# Side-chain choices for a nanobody against an archaeal DUF3860 protein

How can a binder cover exposed hydrocarbon while satisfying the charged and polar groups around it? This site on an archaeal DUF3860 domain-containing protein poses that problem, with valine-rich strands lying among acidic side chains and a polar loop. All structures here are modeled, so read every effect on binding as a prediction rather than a measurement.

Target sequence: MRGTNSRWEYRRIVALIRGRVDKSSCNTRDIITYMRKEFGHETKPYELEKALVRCERIHRVGSVDLDGEEVTVWISEWDPEFKDNVLLG

Starting nanobody: EVQLVESGGGLVKPGGSLRLSCAASGFTLSTLSMAWFRQAPGKEREFVSAIRRDGSKMYADSVKGRFTISRDNAKNSLYLQMNSLRAEDTAVYYCAATEIDPAFIRKPSKFDYWGQGTLVTVSS

A model of the two together, with the target as the first chain:
């Protein structure tokens, strides 16, 4: 009753998210908002972050305070800010 | 025309506090990403703190826990509260703004609008 073809949908969703971060750095909340607004897709924060850790060329670059909540920031290797801020950790 | 004007700099003893202000005119500050940079004599301008359109805040490791960035949209002003000041915080502090809104931003070259700076001296 709760069956879904989620493997295909998962890969499509990850590709959309990676493409968005490639264009400019995003925190996790930016990505959740993007997926909701552009595709009507609700993305759970912990599943999203797990997927992002495994994404090709996407890296965690730190966190920011947003309304008292610490939110992870993600950056693409294609971002000019990447080489100066992430390469040597 | 966009203008950014810093104020609040001065001489303070180590361990002291100062609050810097940056008044913006010529557009609405809430539509921009805003930052503080500082430049000590003989050094390059370095990132201090930034605040995005969504209100998320960024800090250099050297100031985290001691400095707090904030924005007052009603007064069209940006602030930097500096506590537990140290001699190494001595610098000219600059307010900067950009129309781009990335979640991670550190490079001075990403900022289009700059104030003229306010001097902070931390000395016995």
């Amino acid at each position: 009753m709760r069956g879904t073809n989620s493997r295909w949908e998962y890969r499509r969703i990850v590709a959309l998210i990676r493409g968005r971060v490639d264009k400019s750095s995003c925190n996790t909340r930016d990505i959740i908002t993007y997926m909701r607004k552009e595709f009507g897709h609700e993305t759970k924060p912990y599943e999203l972050e797990k997927a992002l850790v495994r994404c090709e060329r996407i890296h965690r670059v730190g966190s920011v305070d947003l309304d008292g909540e610490e939110v992870t920031v993600w950056i693409s290797e294609w971002d000019p800010e990447f080489k100066d801020n992430v390469l040597l950790g | 025309e966009v203008q950014l004007v810093e104020s609040g700099g001065g001489l303070v003893k180590p361990g002291g506090s100062l609050r810097l202000s940056c008044a913006a005119s010529g557009f609405t500050l809430s539509t921009l990403s805003m930052a503080w940079f500082r430049q000590a004599p003989g050094k390059e301008r370095e990132f201090v703190s930034a605040i995005r359109r969504d209100g998320s805040k960024m800090y250099a490791d050297s100031v985290k826990g001691r400095f707090t960035i904030s924005r007052d949209n009603a007064k069209n002003s940006l602030y930097l509260q500096m506590n537990s000041l140290r001699a190494e915080d001595t610098a000219v502090y600059y307010c900067a703004a950009t129309e781009i809104d990335p979640a991670f931003i550190r490079k001075p070259s990403k900022f289009d609008y700059w104030g003229q700076g306010t001097l902070v001296t931390v000395s016995s």

Numbering runs sequentially along each chain, without an antibody scheme. Every substitution is in the binder, and each mutant is compared with the reference, the best design so far.

## 1. Arg52 and Ser56

Would tyrosine in place of Arg52, with alanine in place of Ser56, give a better binder?

No, a far worse one is predicted. In the reference, these CDR2 residues do different jobs: Arg52 forms a salt bridge with target Asp30, while Ser56 rests against target Val64 and Leu66. The mutant has no reliable bound model. Losing the charge pair is a plausible cause, but this comparison cannot separate the substitutions.

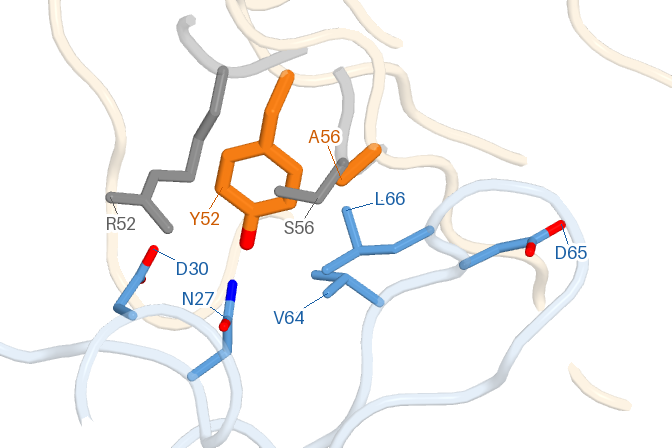
Tyrosine for Arg52 and alanine for Ser56 near target Asp30, Val64 and Leu66, with old side chains gray, new ones orange and target residues blue. Here and below, any dashes link polar atoms that lie close in one sampled model; the description keeps to bonds found in a majority of the models.

## 2. Phe104

Is tryptophan in place of Phe104 an upgrade?

No, it is a large predicted downgrade. Phe104, in CDR3, lies against target Val61, Glu81 and Asn85 and makes a backbone hydrogen bond to target Ser25. Tryptophan preserves aromatic character, yet this mutant cannot be placed with confidence, and the contacts do not reveal why.

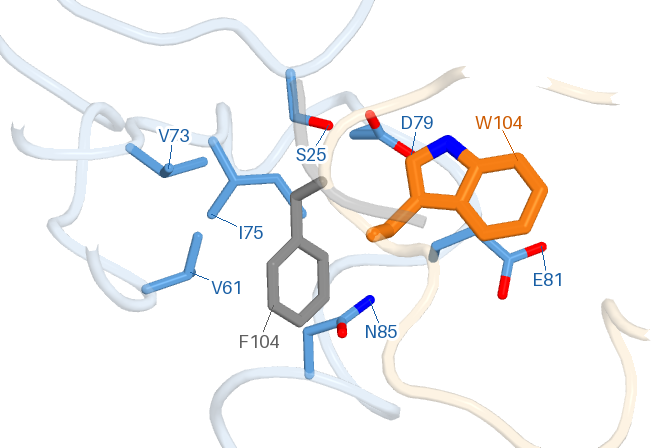
Tryptophan for Phe104 beside target Val61, Glu81 and Asn85.

## 3. Met58

With leucine in place of Met58, is binding increased, decreased or unchanged?

Predicted binding is sharply decreased. Met58 leans on target Val64, whereas the mutant's placement is uncertain. Leucine is also hydrophobic, but its shorter, branched chain may be unable to follow methionine's path.

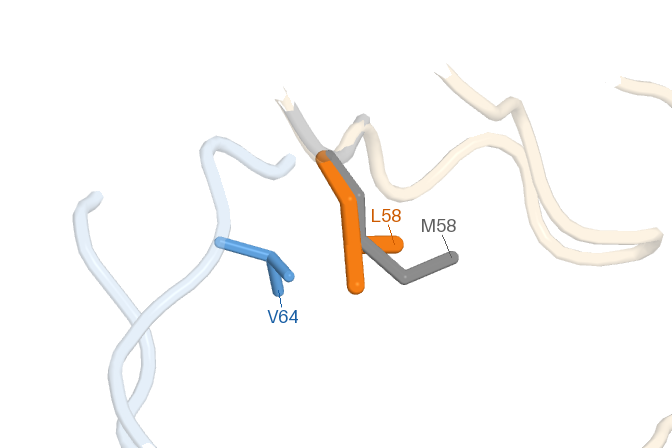
Leucine for Met58, overlaid on the reference pose beside target Val64.

## 4. Ala103

How does serine in place of Ala103 change binding?

It severely erodes modeled binding. Ala103 nestles against target Ser25, Cys26 and Asn27, hydrogen-bonding to Ser25 backbone to backbone. No dependable complex emerges with serine, whose hydroxyl may crowd this close approach or shed water without finding a partner.

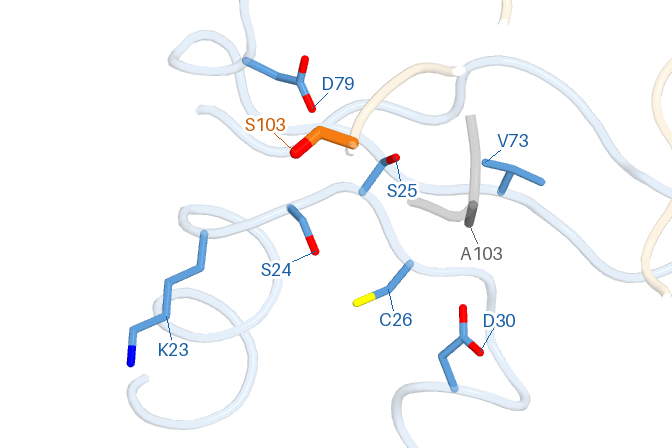
Serine for Ala103, overlaid on the reference pose near target Ser25 and Cys26.

## 5. Ser56

What is the call on tyrosine in place of Ser56: keep, cut or indifferent?

Cut; predicted binding worsens greatly. Serine fits against target Val64 and Leu66, while tyrosine leaves the binding geometry unresolved. A ring could suit such nonpolar neighbors chemically, so the likely obstacle is space.

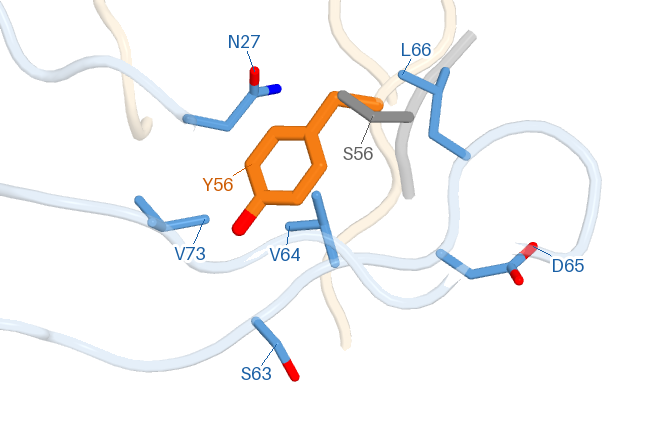
Tyrosine for Ser56, overlaid on the reference pose near target Val64 and Leu66.

## 6. Phe104

Suppose isoleucine stands in place of Phe104. Would that be an upgrade?

No, a downgrade is predicted, with no trustworthy bound arrangement. Isoleucine remains nonpolar but probably cannot reproduce the broad, flat surface that phenylalanine offers target Val61, Glu81 and Asn85.

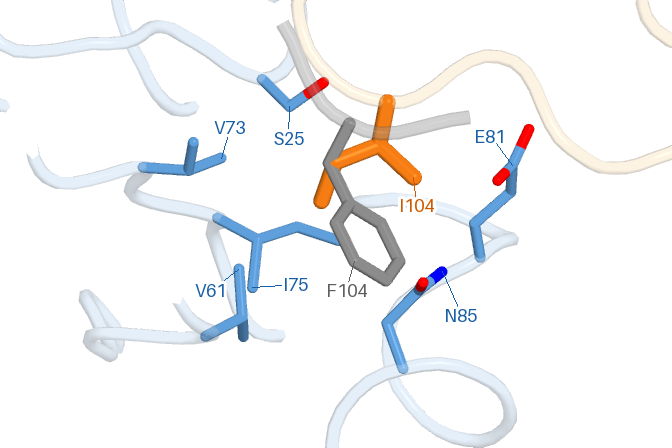
Isoleucine for Phe104 near target Val61, Glu81 and Asn85.

## 7. Ser56

Would valine in place of Ser56 give a better binder?

No, the expected result is far worse. Valine seems a natural partner for target Val64 and Leu66, which the serine touches, but the mutant finds no convincing fit. Branching so near the backbone may demand too much room.

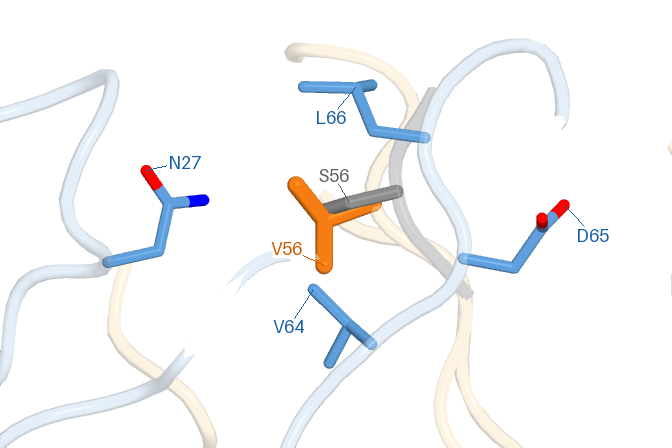
Valine for Ser56, overlaid on the reference pose beside target Val64 and Leu66.

## 8. Lys57 and Phe104

Is arginine in place of Lys57, with tryptophan in place of Phe104, an upgrade?

Yes, a large predicted upgrade, and this mutant becomes the reference. Arg57 retains lysine's backbone pairing with target Asp65. Trp104 keeps the backbone bond to target Ser25 and the packing against Val61 and Asn85. It also trades contact with target Glu81 for Gly62 and Val73, and hydrogen-bonds to Asn85.

The larger ring, with its NH donor, seems well suited here. Yet tryptophan alone fares badly in mutant 2, so Arg57 makes the difference between those two mutants, although its unchanged contacts do not explain how. Arginine's effect without tryptophan is unknown.

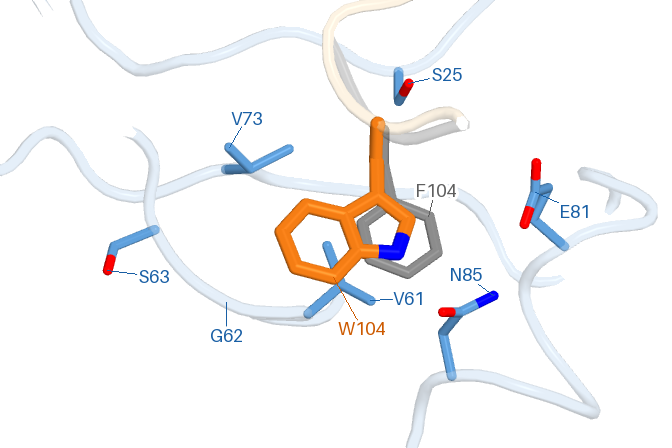
Tryptophan for Phe104 among target Val61, Gly62, Val73 and Asn85.

## 9. Ser56

Does alanine in place of Ser56 leave binding increased, decreased or unchanged?

Predicted binding is essentially unchanged, so the reference keeps serine. Alanine preserves the contacts with target Val64 and Leu66, and binder Ala103 gains one with target Val73. Together with the tyrosine and valine results, this suggests that smallness matters more than the hydroxyl.

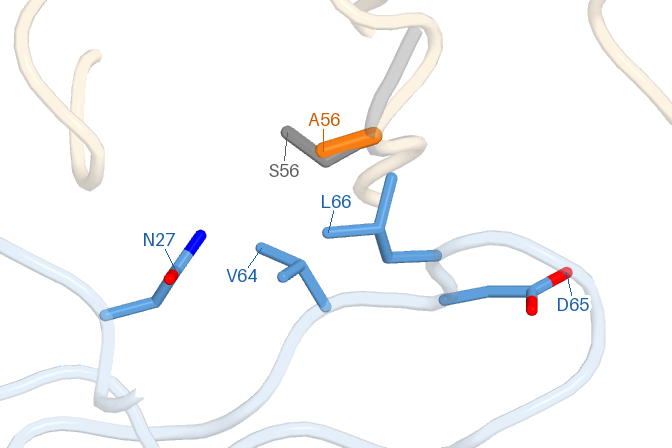
Alanine for Ser56 beside target Val64 and Leu66.

## 10. Met58

How does leucine in place of Met58 change binding in the current reference?

It strongly erodes predicted binding. Methionine's contact with target Val64 again gives way to an uncertain complex. The same loss in two backgrounds suggests that reach or flexibility matters here, beyond hydrophobicity.

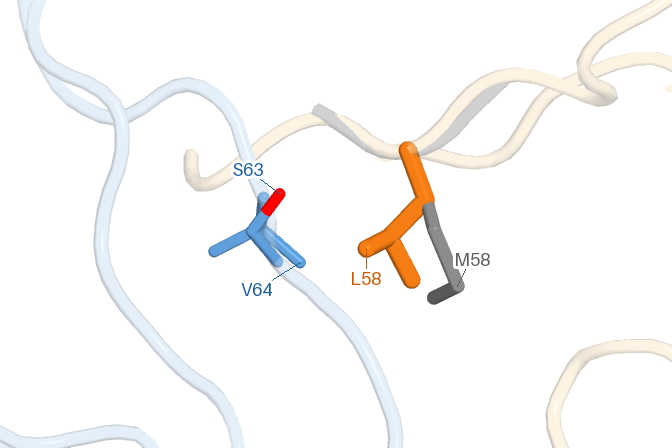
Leucine for Met58, overlaid on the reference pose near target Ser63 and Val64.

## 11. Ser56 and Trp104

Keep, cut or indifferent: glutamate in place of Ser56, with valine in place of Trp104?

Cut; computed binding is far worse, and no credible pose results. Glutamate brings bulk and charge toward target Val64 and Leu66, while valine removes the ring covering target Val61, Gly62 and Val73. Either could be responsible.

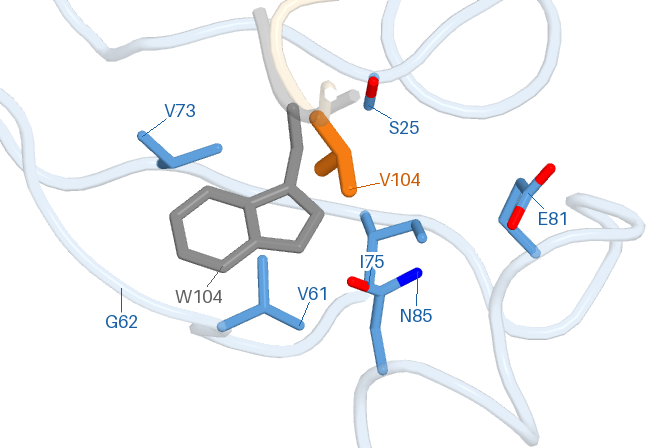
Valine for Trp104 near target Val61, Gly62 and Val73.

## 12. Arg52 and Trp104

Suppose a mutant carries lysine in place of Arg52 and tyrosine in place of Trp104. Is that an upgrade?

No, it is a steep predicted downgrade, without a reliable complex. Both substitutions look conservative, but lysine may not reproduce arginine's geometry against target Asp30, and tyrosine may not match tryptophan's packing or its bond to target Asn85. Their effects cannot be separated.

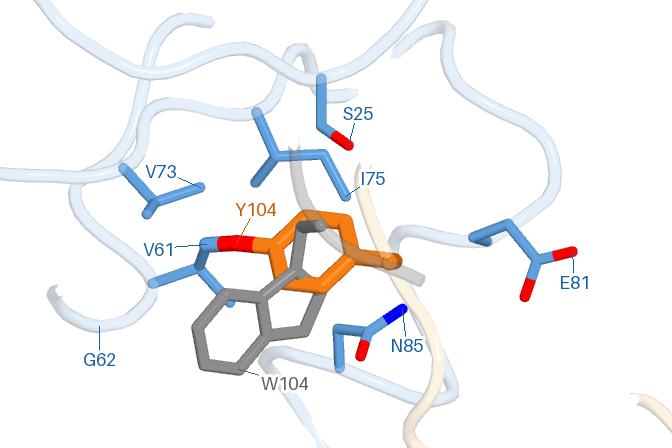
Tyrosine for Trp104 near target Val61, Val73 and Asn85.

## 13. Pro102 and Trp104

Would valine in place of Pro102, with serine in place of Trp104, give a better binder?

No, it is modeled as far worse, with its position on the target in doubt. Pro102 only grazes target Ser24 and Ser25, whereas Trp104 lies across the target's strands. Losing the ring is the likelier cause, though neither substitution is isolated.

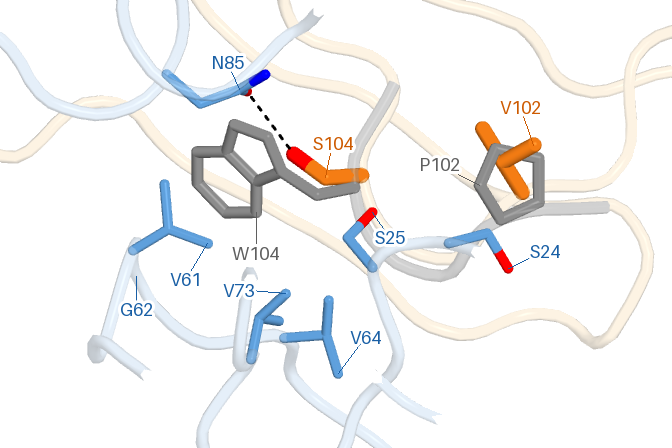
Valine for Pro102 and serine for Trp104 near target Ser24, Ser25, Val61 and Val73.

## 14. Arg106

Is leucine in place of Arg106 an upgrade?

No, a major downgrade is predicted. Arg106 makes a backbone hydrogen bond to target Glu81, which leucine could in principle retain, so that contact does not explain why the mutant lacks a settled pose. Removing positive charge near an acidic patch may contribute.

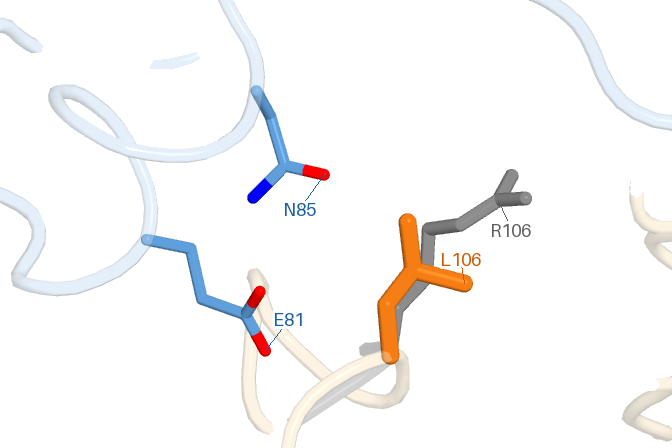
Leucine for Arg106, overlaid on the reference pose near target Glu81 and Asn85.

## 15. Arg106 and Lys107

With lysine in place of Arg106 and tyrosine in place of Lys107, does binding rise, fall or hold?

Predicted binding falls steeply, leaving no dependable bound model. Both original residues make backbone hydrogen bonds to target Glu81. Lys107 also presses against target Glu81 and Asp84, forming a salt bridge with the latter. Tyrosine cannot supply that charge, although replacing Arg106 may also matter.

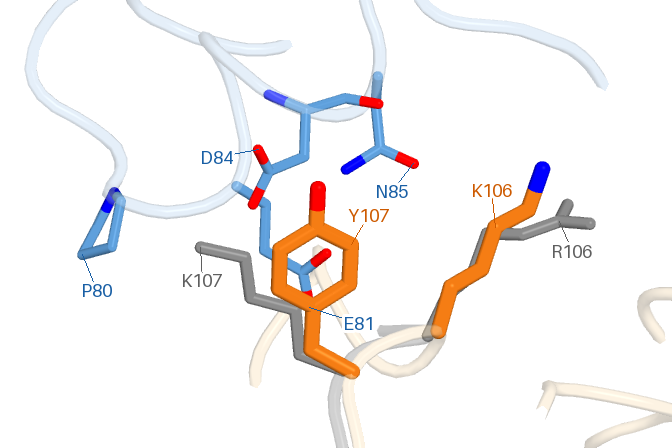
Lysine for Arg106 and tyrosine for Lys107, overlaid on the reference pose near target Glu81 and Asp84.

## 16. Arg52

What does tyrosine in place of Arg52 do to binding on its own?

It greatly erodes expected binding, and the mutant cannot be positioned reliably. Neutral tyrosine cannot form the salt bridge to target Asp30, and its rigid ring may fit poorly. Since alanine is tolerated at position 56 in this background, Tyr52 probably accounts for the loss in mutant 1 too.

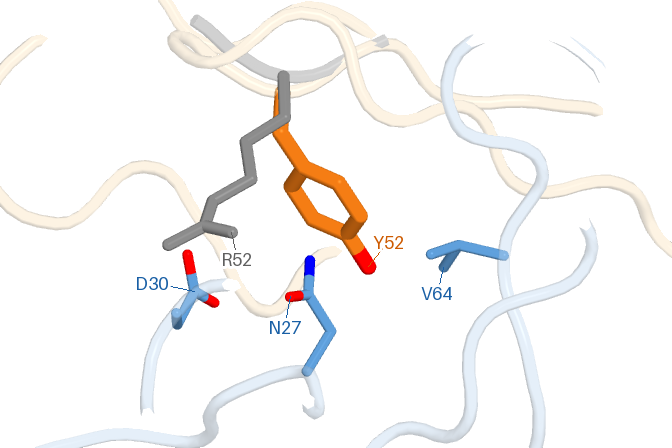
Tyrosine for Arg52, overlaid on the reference pose near target Asn27 and Asp30.

## 17. Asp54

What is the call on tryptophan in place of Asp54: keep, cut or indifferent?

Cut; predicted binding worsens drastically. Asp54 sits near target Asp30, so removing its charge might seem helpful, yet no convincing complex results. The bulky ring may clash, or aspartate may support the CDR2 turn. The contacts do not settle it.

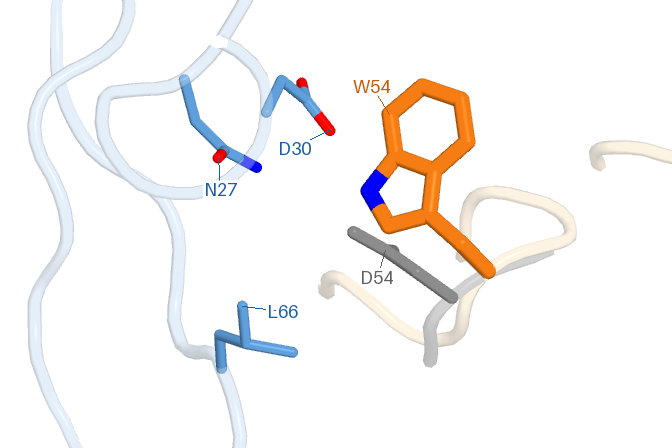
Tryptophan for Asp54, overlaid on the reference pose near target Asn27, Asp30 and Leu66.

## 18. Pro102

Suppose serine goes in place of Pro102. Would that be an upgrade?

Yes, an upgrade is predicted, and Ser102 joins the reference. Like proline, it merely brushes target Ser24 and Ser25. Binder Ala103 gains contact with target Val73, but that also happens in mutant 9 without benefit. The contacts therefore leave the gain unexplained, though releasing proline's backbone constraint may help CDR3 settle.

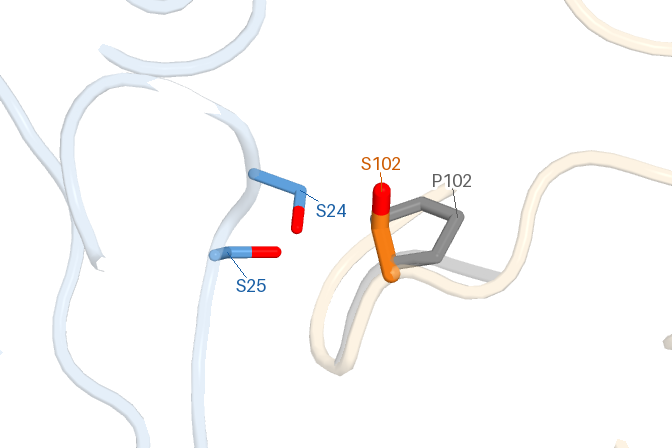
Serine for Pro102 beside target Ser24 and Ser25.

## 19. Lys110

Would arginine in place of Lys110 give a better binder?

Yes, a better one is predicted, and it becomes the reference. Lysine scarcely reaches target Pro80. Arginine forms salt bridges with target Asp79 and Glu81 and lies against Pro80 and Glu81, while binder Trp104 also gains contact with Glu81. Because the charge is unchanged, the benefit probably comes from arginine's longer reach and broad guanidinium group.

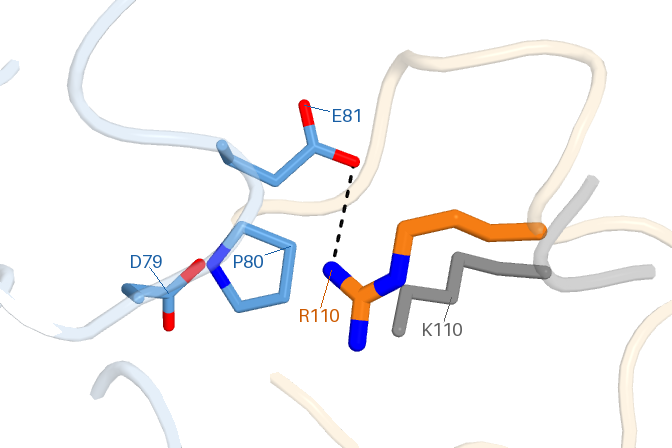
Arginine for Lys110 beside target Asp79, Pro80 and Glu81.

## What the target asks of a binder

Mutant 19 is the best design overall, with predicted binding far better than the start. It carries Arg57, Ser102, Trp104 and Arg110.

Final sequence: EVQLVESGGGLVKPGGSLRLSCAASGFTLSTLSMAWFRQAPGKEREFVSAIRRDGSRMYADSVKGRFTISRDNAKNSLYLQMNSLRAEDTAVYYCAATEIDSAWIRKPSRFDYWGQGTLVTVSS

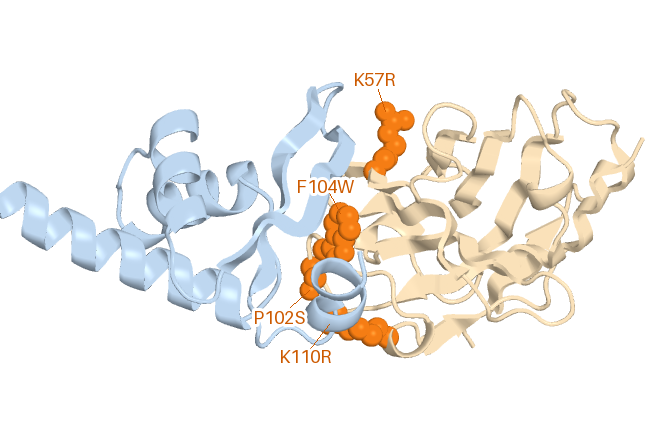
The whole final complex, with the target pale blue, the binder pale orange and side chains that differ from the start as orange spheres.

In its confidently modeled interface, binder Arg57 forms a salt bridge with target Asp65, as does binder framework residue Lys64 with target Glu70. The earlier contacts of Trp104 with target Asn85 and of Lys107 with target Asp84 are absent, so neither appears essential.

In CDR2, the predictions favor arginine at 52 facing target Asp30, serine or alanine at 56 against target Val64 and Leu66, and flexible methionine at 58. Arginine at 57 is favored together with tryptophan at 104, whose ring covers target Val61, Gly62 and Val73. Elsewhere in CDR3, they favor serine over proline at 102, alanine at 103 against the target's polar loop, and basic Arg106, Lys107 and Arg110 around target Glu81.

They disfavor bulk or branching at 56, tryptophan at 54, leucine at 58, serine at 103, nonaromatic residues at 104, and loss of positive charge beside the target's acidic groups. Some of that evidence, notably for Lys107, comes only from paired substitutions and is less certain.